# A nanobody against dihydrofolate synthase / folylpolyglutamate synthase

An aspartate lies on one helix of this site, with a glutamate just before it and a second aspartate a turn beyond. Nonpolar residues adjoin this acidic cluster. The target was dihydrofolate synthase / folylpolyglutamate synthase from Bacilli, possibly a single domain of it, and the binder was a 116-residue nanobody. All structures and binding outcomes here came from computation, and none was measured.

Target sequence: MDGAHNPHAIKALLATLQERFADYRKEILFTCIKTKALEDMLDLLGAMPDTELTLTHFDDSRATDENVLEEAAKSRNLSYQGWQDFLEQKLTDKKEEKQTVRIVTGSLYFLSQVRAYLMERKNENGYTKD

Starting nanobody: QVQLQESGGGLVQAGGSLRLSCVASGRTASRRVDVWFRQAPGKERKFVAAIVSELTAYAESVKGRFTISRDNAKNTVHLQMNSLKPEDTAVYYCHSLDTRGRSDYWGKGTQVTVSS

The two are predicted to dock like this:
């Protein structure tokens, strides 16, 4: 189940953001598997109001090459950052971001790694949810 | 420098249709995102529709009724508005963004009034 190389997934995300989070600041962490639609997806996401887009790479043979994502970020003056570092920074600072919605998107394979990381982090730190 | 000029607004009865056009003049970037926004009196400017290449996105309130399209030969973006409602009454602005140069351009807006 992979919507990342399919522009239909981007259309659905944008519809959701405009419907449910129109008045929020959006912070998007994005990567995807290899696709010809990369530039169109990035350009459409970047044109949305009150949206900050950060690109990343994940470790999977299907993932878009790291240098391709870095160059796409550079050519668009977007941030490029390791996704674990991005998440740790936002998790330690999250209490003051009530007007902001953060979206991790681009590939189900990437989301699976993020979910596993967050569950392991929760178990390692020994907390239950607040 | 790019200049944007909207046309096609006006007064129309509920249920009717209008076609807005936004013509870009001047030197345009080879890759642009074109967006329509609207602003009702006393309200914030809101997203309506966007297009890059052939990828489109719409606000939920207009999905299925409005269609954005681009004519690259004429450097023109269109917004076909069908089944118009009084709540569609607004000034409609076109916006064009060069995503690589961070240059953005706005039109002056065109009034759309939908009578009940």
């Amino acid at each position: 189940m992979d919507g990342a190389h399919n522009p239909h997934a981007i259309k659905a995300l944008l519809a959701t953001l405009q419907e449910r989070f129109a008045d929020y600041r959006k912070e998007i962490l994005f990567t995807c598997i290899k696709t010809k639609a990369l530039e169109d997806m990035l350009d459409l996401l970047g044109a949305m109001p009150d949206t900050e887009l950060t690109l990343t790479h994940f470790d999977d043979s299907r993932a878009t090459d790291e240098n391709v994502l870095e160059e796409a970020a550079k050519s668009r003056n977007l941030s490029y950052q390791g996704w674990q570092d991005f998440l740790e920074q936002k998790l330690t600072d999250k209490k003051e971001e009530k007007q902001t919605v953060r979206i991790v998107t681009g590939s189900l394979y990437f989301l699976s790694q993020v979910r596993a990381y967050l569950m392991e982090r929760k178990n390692e730190n020994g907390y239950t949810k607040d | 420098q790019v200049q944007l000029q909207e046309s096609g607004g006006g007064l129309v009865q509920a249920g009717g249709s209008l076609r807005l056009s936004c013509v870009a003049s001047g030197r345009t970037a080879s890759r642009r995102v074109d967006v329509w926004f609207r602003q009702a009196p006393g309200k914030e400017r809101k997203f309506v529709a966007a297009i890059v290449s052939e990828l489109t996105a719409y606000a939920e309130s207009v999905k299925g009724r409005f269609t954005i399209s681009r004519d690259n030969a004429k450097n023109t973006v269109h917004l076909q508005m069908n089944s118009l409602k009084p709540e569609d009454t607004a000034v409609y602005y076109c916006h064009s963004l060069d995503t690589r140069g961070r240059s953005d351009y706005w039109g002056k807006g065109t009034q759309v009034t939908v009578s009940s």

Numbering is sequential along each chain rather than by an antibody scheme. Every mutation was in the binder, and each variant was compared with the parent sequence, the best design up to that point.

## 1. Leu55Tyr

Leu55, in CDR2, packed against the target's Pro7, Lys11, Asp40 and Leu44. With Leu55Tyr included, the binder was predicted to underperform the parent sequence, which was kept. The variant could not be placed reliably on the target, perhaps because a rigid aromatic ring fitted poorly between these helices.

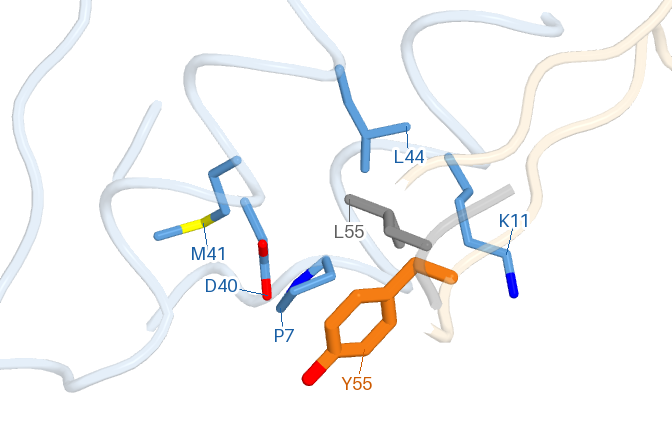
Leu55Tyr near target Pro7, Lys11, Asp40, Met41 and Leu44, with the old side chain gray, the new one orange and the target blue. Each close-up shows one of several predicted models, with close polar atoms joined by dashes; a bond that most other predictions lack is treated as absent in the text.

## 2. Arg31Tyr + Thr56Ile + Thr99Ile

Arg31 in CDR1 formed salt bridges with the target's Glu39, Asp40 and Asp43. Thr56 in CDR2 grazed target Lys11, and Thr99 in CDR3 hydrogen-bonded to Asp43. When the three mutations were introduced, predicted binding was greatly weakened, and they were dropped. No dependable binding geometry emerged, and the loss could not be traced to any one mutation.

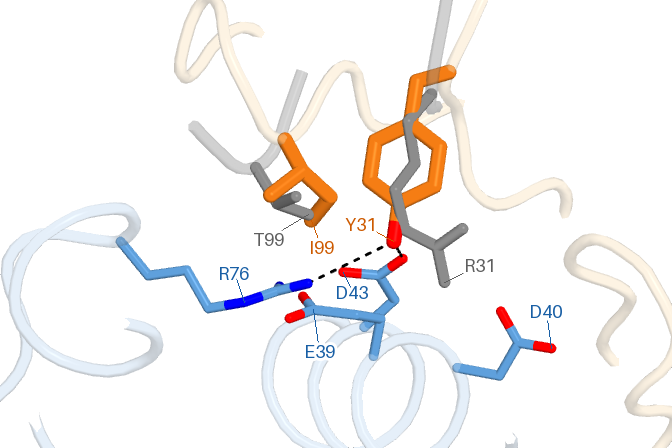
Arg31Tyr and Thr99Ile beside target Glu39, Asp40, Asp43 and Arg76.

## 3. Val52Ile + Leu55Lys + Arg102Tyr

Val52 in CDR2 shared the target's Asp40 and Leu44 with Leu55, while Arg102 in CDR3 rested on target Asn77. Modelled binding under these mutations was severely impaired, so the parent sequence stood. The variant's position was uncertain. A lysine near the target's Lys11 and Leu44 may have been unfavorable, but it was not tested alone.

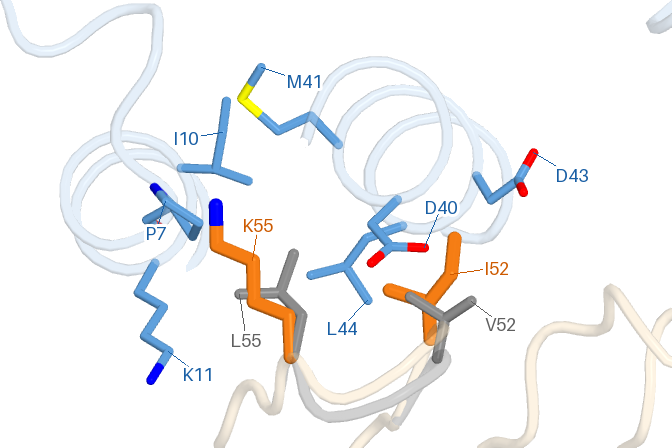
Leu55Lys and Val52Ile, laid onto the earlier design's pose, near target Pro7, Lys11, Asp40 and Leu44.

## 4. Leu55Met

Leu55 still lay against target Pro7, Lys11, Asp40 and Leu44. Between Leu55Met and the parent sequence, the predicted advantage went to the variant, which became the new parent. Met55 reached target Met41 and kept the other partners except Lys11, while binder Glu60 left target Glu19. A flexible, unbranched nonpolar chain probably followed this surface better than leucine or tyrosine.

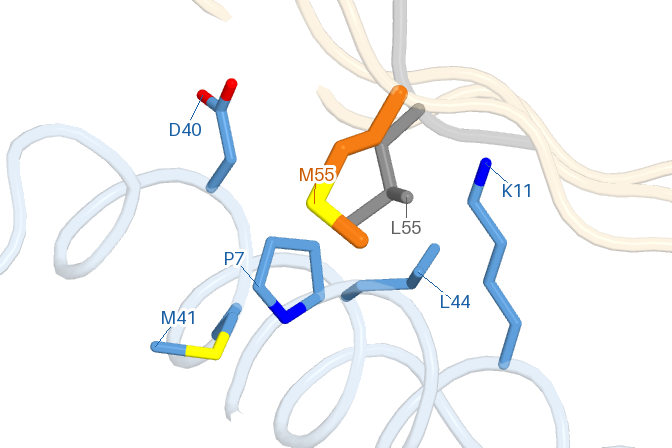
Leu55Met among target Pro7, Lys11, Asp40, Met41 and Leu44.

## 5. Leu97Phe

Leu97 in CDR3 covered the target's Ala47. Carrying Leu97Phe, the binder was expected to track the parent sequence closely, and the mutation was set aside. The ring also covered Ala47. Binder Val35, Phe47 and Ala57 gained packing, but Val52 lost target Leu44, and these shifts may have cancelled.

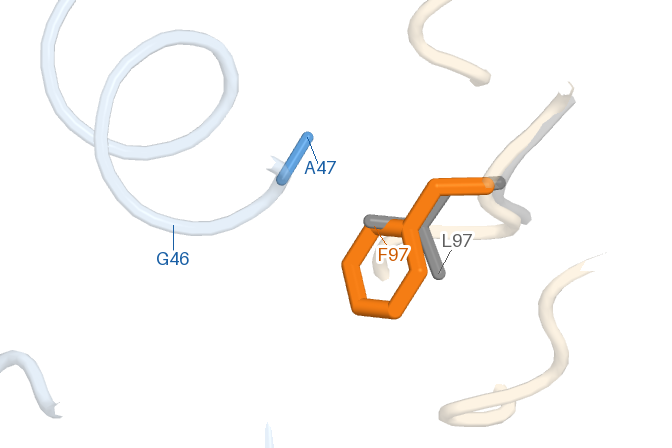
Leu97Phe over target Gly46 and Ala47.

## 6. Ser53Asn + Leu97Phe + Asp104His

Ser53 in CDR2 only brushed target Asp40, Leu97 lay on Ala47, and Asp104 in CDR3 had no lasting partner. Introducing the three mutations improved predicted binding, and all were carried forward. Asn53 hydrogen-bonded to Asp40, Phe97 spread over Gly46 and Ala47, and His104 skimmed Ala47. An amide donor suits a carboxylate, and shedding a negative charge may have helped near an acidic helix. Since Leu97Phe alone had been neutral, the gain probably required at least one of its companions.

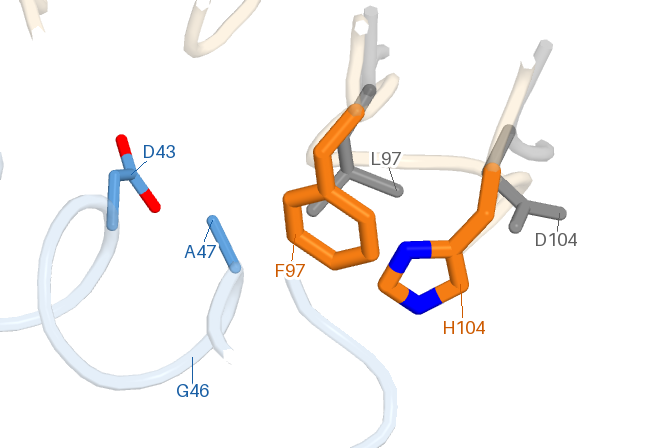
Leu97Phe and Asp104His near target Asp43, Gly46 and Ala47.

## 7. Ala29Pro

Ala29 in CDR1 made no steady contact with the target. Computed binding under Ala29Pro was improved, and the variant became the parent sequence. Pro29 also stayed clear of the target, yet binder Arg102 gained a hydrogen bond to the backbone of Arg76 and packing on Leu78, and His104 met Pro49. Proline restricts the backbone and may have steadied the loops, though the contacts did not establish that link.

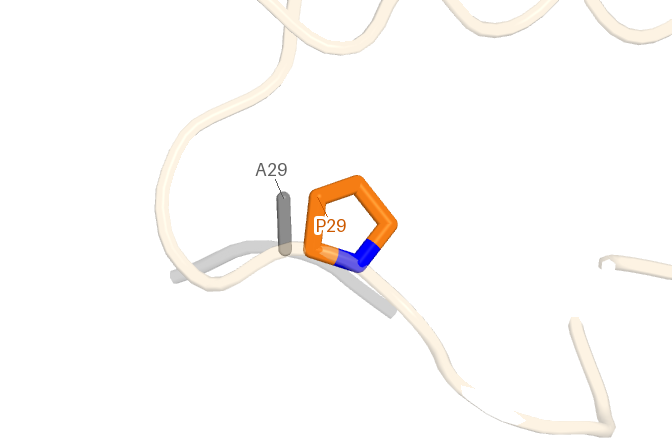
Ala29Pro, with no target residue close enough to be drawn.

## 8. Arg31Lys + Val52Ile + Thr99Asn

Arg31 hydrogen-bonded to the backbone of target Glu39 and paired with Asp40 and Asp43. Val52 touched Asp40 and Leu44, and Thr99 touched Asp43. The predicted comparison strongly favored the parent sequence, which was retained. Lys31 still formed salt bridges, and Asn99 hydrogen-bonded to Asp43. However, both Ile52 and Met55 lost target Leu44, and the CDR3 contacts with Leu78 and Pro49 disappeared. Disturbed nonpolar packing was a plausible cause, although no mutation was isolated.

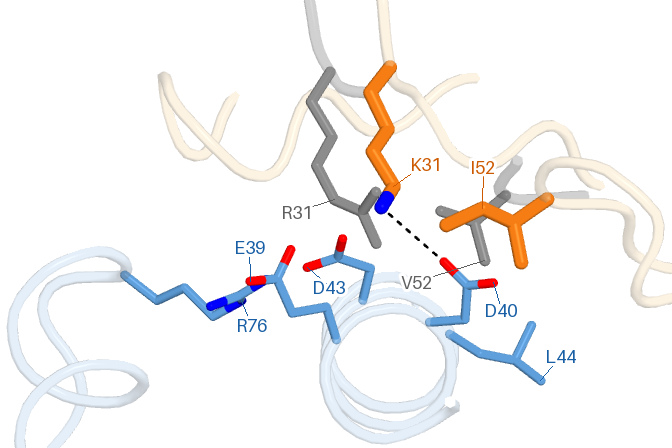
Arg31Lys and Val52Ile near target Glu39, Asp40, Asp43, Leu44 and Arg76.

## 9. Thr99Val

Thr99 leaned on the target's Asp43. With Thr99Val in place, the binder was predicted to perform about as well as the parent sequence, which remained unchanged. The similarly shaped valine kept Asp43 and also touched target Arg76, suggesting that the hydroxyl contributed little.

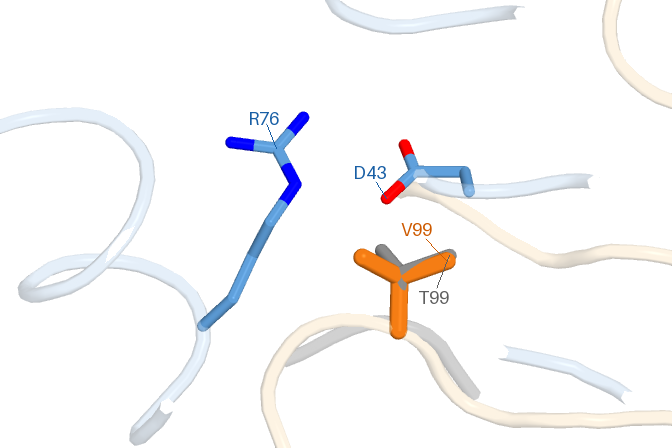
Thr99Val beside target Asp43 and Arg76.

## 10. Gly101Thr

Gly101 in CDR3 had no persistent target contact. When Gly101Thr was introduced, modelled binding was essentially unchanged, and the mutation was not kept. Threonine found no partner either, so the loop apparently had room for a small side chain but no use for it.

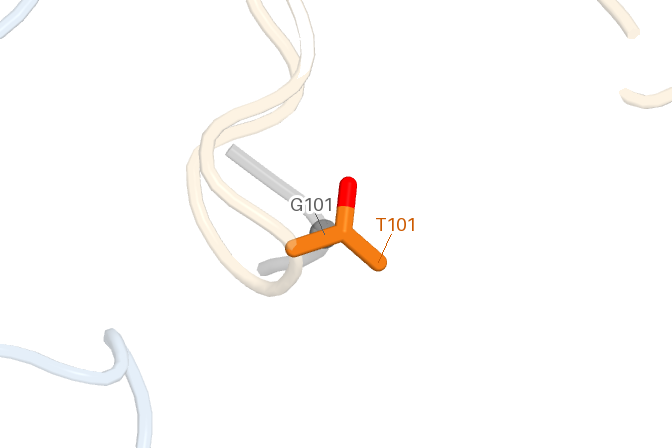
Gly101Thr, with no target residue within drawing range.

## 11. Arg31His

Arg31 engaged target Glu39, Asp40 and Asp43, but also lay near the positively charged Arg76. Predicted binding under Arg31His was preserved, and the parent sequence stayed. His31 held none of these contacts, while binder Ala57 gained target Leu44 and Arg100 packed on Arg76. The salt bridges may have been worth little after the costs of displacing water and approaching a like charge, or the new packing may have compensated.

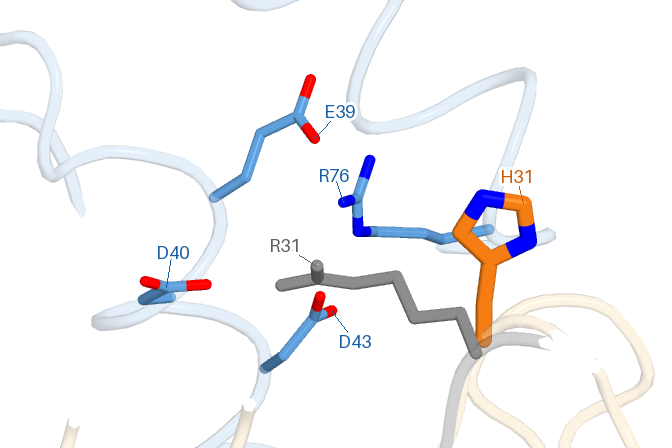
Arg31His near target Glu39, Asp40, Asp43 and Arg76.

## 12. Val52Lys

Val52 sat against the target's Asp40 and Leu44. Set against Val52Lys, the parent sequence held a large predicted advantage and was kept. Lys52 formed salt bridges with Asp40 and Asp43 and still touched Leu44. Meanwhile, binder Arg31 traded its Asp40 salt bridge for one with Glu39 and lost its backbone hydrogen bond, and Val35 left target Met48. A long, charged side chain probably cost more in this close-packed position than its ion pairs returned.

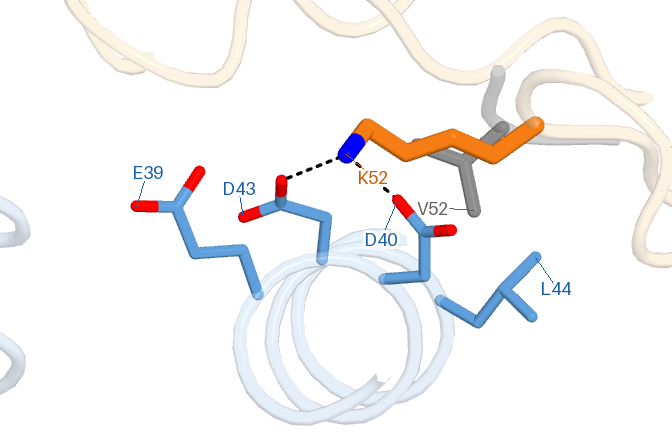
Val52Lys among target Glu39, Asp40, Asp43 and Leu44.

## 13. Asn53Gln + Phe97Leu + Arg102His

Asn53 hydrogen-bonded to target Asp40, Phe97 covered Gly46 and Ala47, and Arg102 lay along Arg76, Asn77 and Leu78. With all three replaced, the binder was expected to fall far behind the parent sequence, and the variant was discarded. Gln53 touched Asp40 without the hydrogen bond, Leu97 kept only Ala47, and His102 kept only Arg76. Packing on target Lys11, Leu14 and Met48 also thinned, so the damage may have been cumulative.

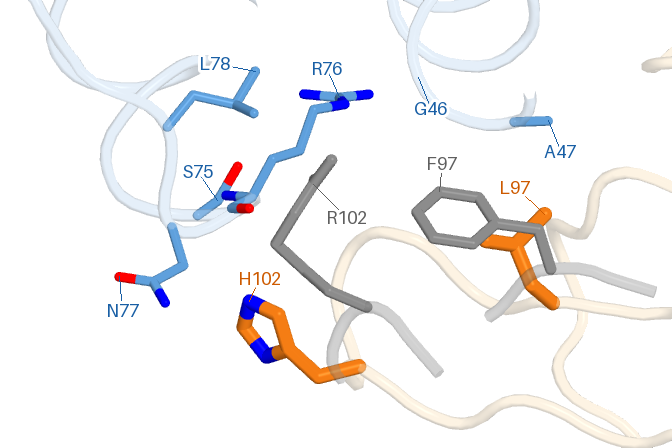
Arg102His and Phe97Leu near target Gly46, Ala47, Arg76, Asn77 and Leu78.

## 14. Arg102Leu

Arg102 hydrogen-bonded to the backbone of target Arg76 and packed along it, Asn77 and Leu78. Introducing Arg102Leu weakened predicted binding, and arginine was retained. Leu102 touched only Arg76, and binder Arg31 lost its hydrogen bond to Glu39. Arginine's reach and hydrogen-bond donors probably both mattered, and leucine offered neither.

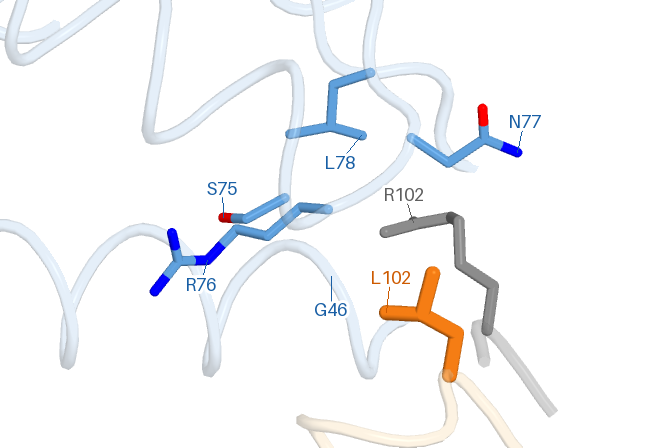
Arg102Leu beside target Gly46, Ser75, Arg76, Asn77 and Leu78.

## 15. Met55Gln + His95Phe + Phe97Thr

Met55 by now contacted target Pro7, Lys11, Asp40, Met41 and Leu44. In CDR3, His95 rested on Pro49, and Phe97 on Gly46 and Ala47. Computed binding under these mutations was greatly impaired, and none was adopted. No trustworthy complex was obtained. Making two nonpolar contacts polar may have been responsible, but His95Phe could not be excluded.

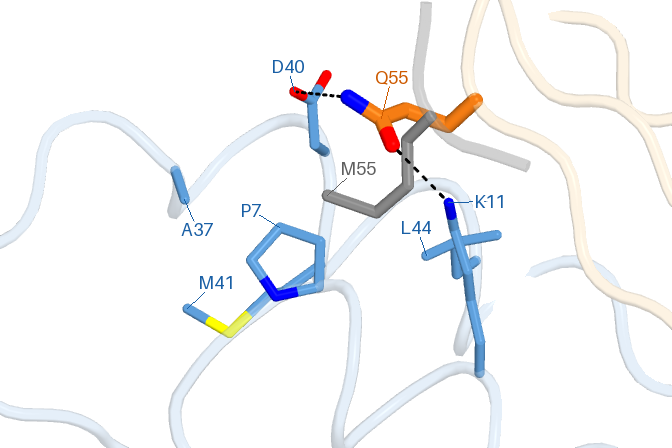
Met55Gln among target Pro7, Lys11, Ala37, Asp40, Met41 and Leu44.

## What the target wants from a binder

The best design was variant 7, which carried Ala29Pro + Ser53Asn + Leu55Met + Leu97Phe + Asp104His. It had a confidently modelled interface and was predicted to bind far better than the starting nanobody.

Final nanobody: QVQLQESGGGLVQAGGSLRLSCVASGRTPSRRVDVWFRQAPGKERKFVAAIVNEMTAYAESVKGRFTISRDNAKNTVHLQMNSLKPEDTAVYYCHSFDTRGRSHYWGKGTQVTVSS

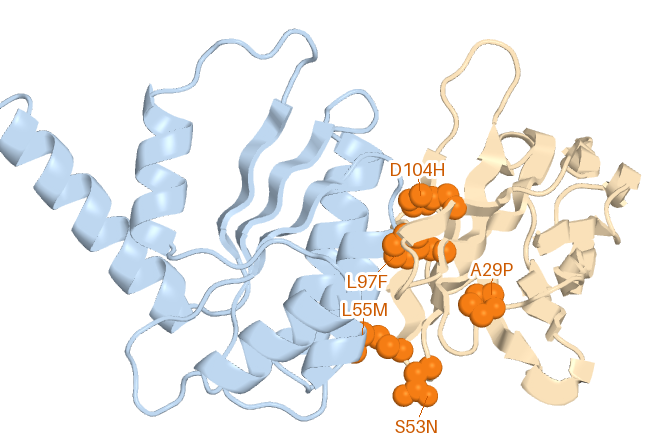
The final complex, with the target pale blue, the binder pale orange and the side chains that differ from the start shown as orange spheres.

The predictions favored close nonpolar packing around the target's Met41 and Leu44, supplied by a flexible methionine at binder position 55 and a compact valine at 52. At position 102 they favored arginine, long enough to follow the target from Arg76 to Leu78 and hydrogen-bond to its backbone. Proline was preferred at 29, away from the interface. Asn53 facing target Asp40, Phe97 over Gly46 and Ala47, and His104 near Pro49 were supported only as a group.

Binder positions 31, 99 and 101 tolerated histidine, valine and threonine, respectively. The predictions argued against tyrosine at 55, leucine at 102 and lysine at 52, and less directly against polar residues at 55 or isoleucine at 52. Despite the target's acidic cluster, salt bridges were a poor guide to predicted binding, and the models appeared to favor side chains that fitted the surface over those that simply matched its charge.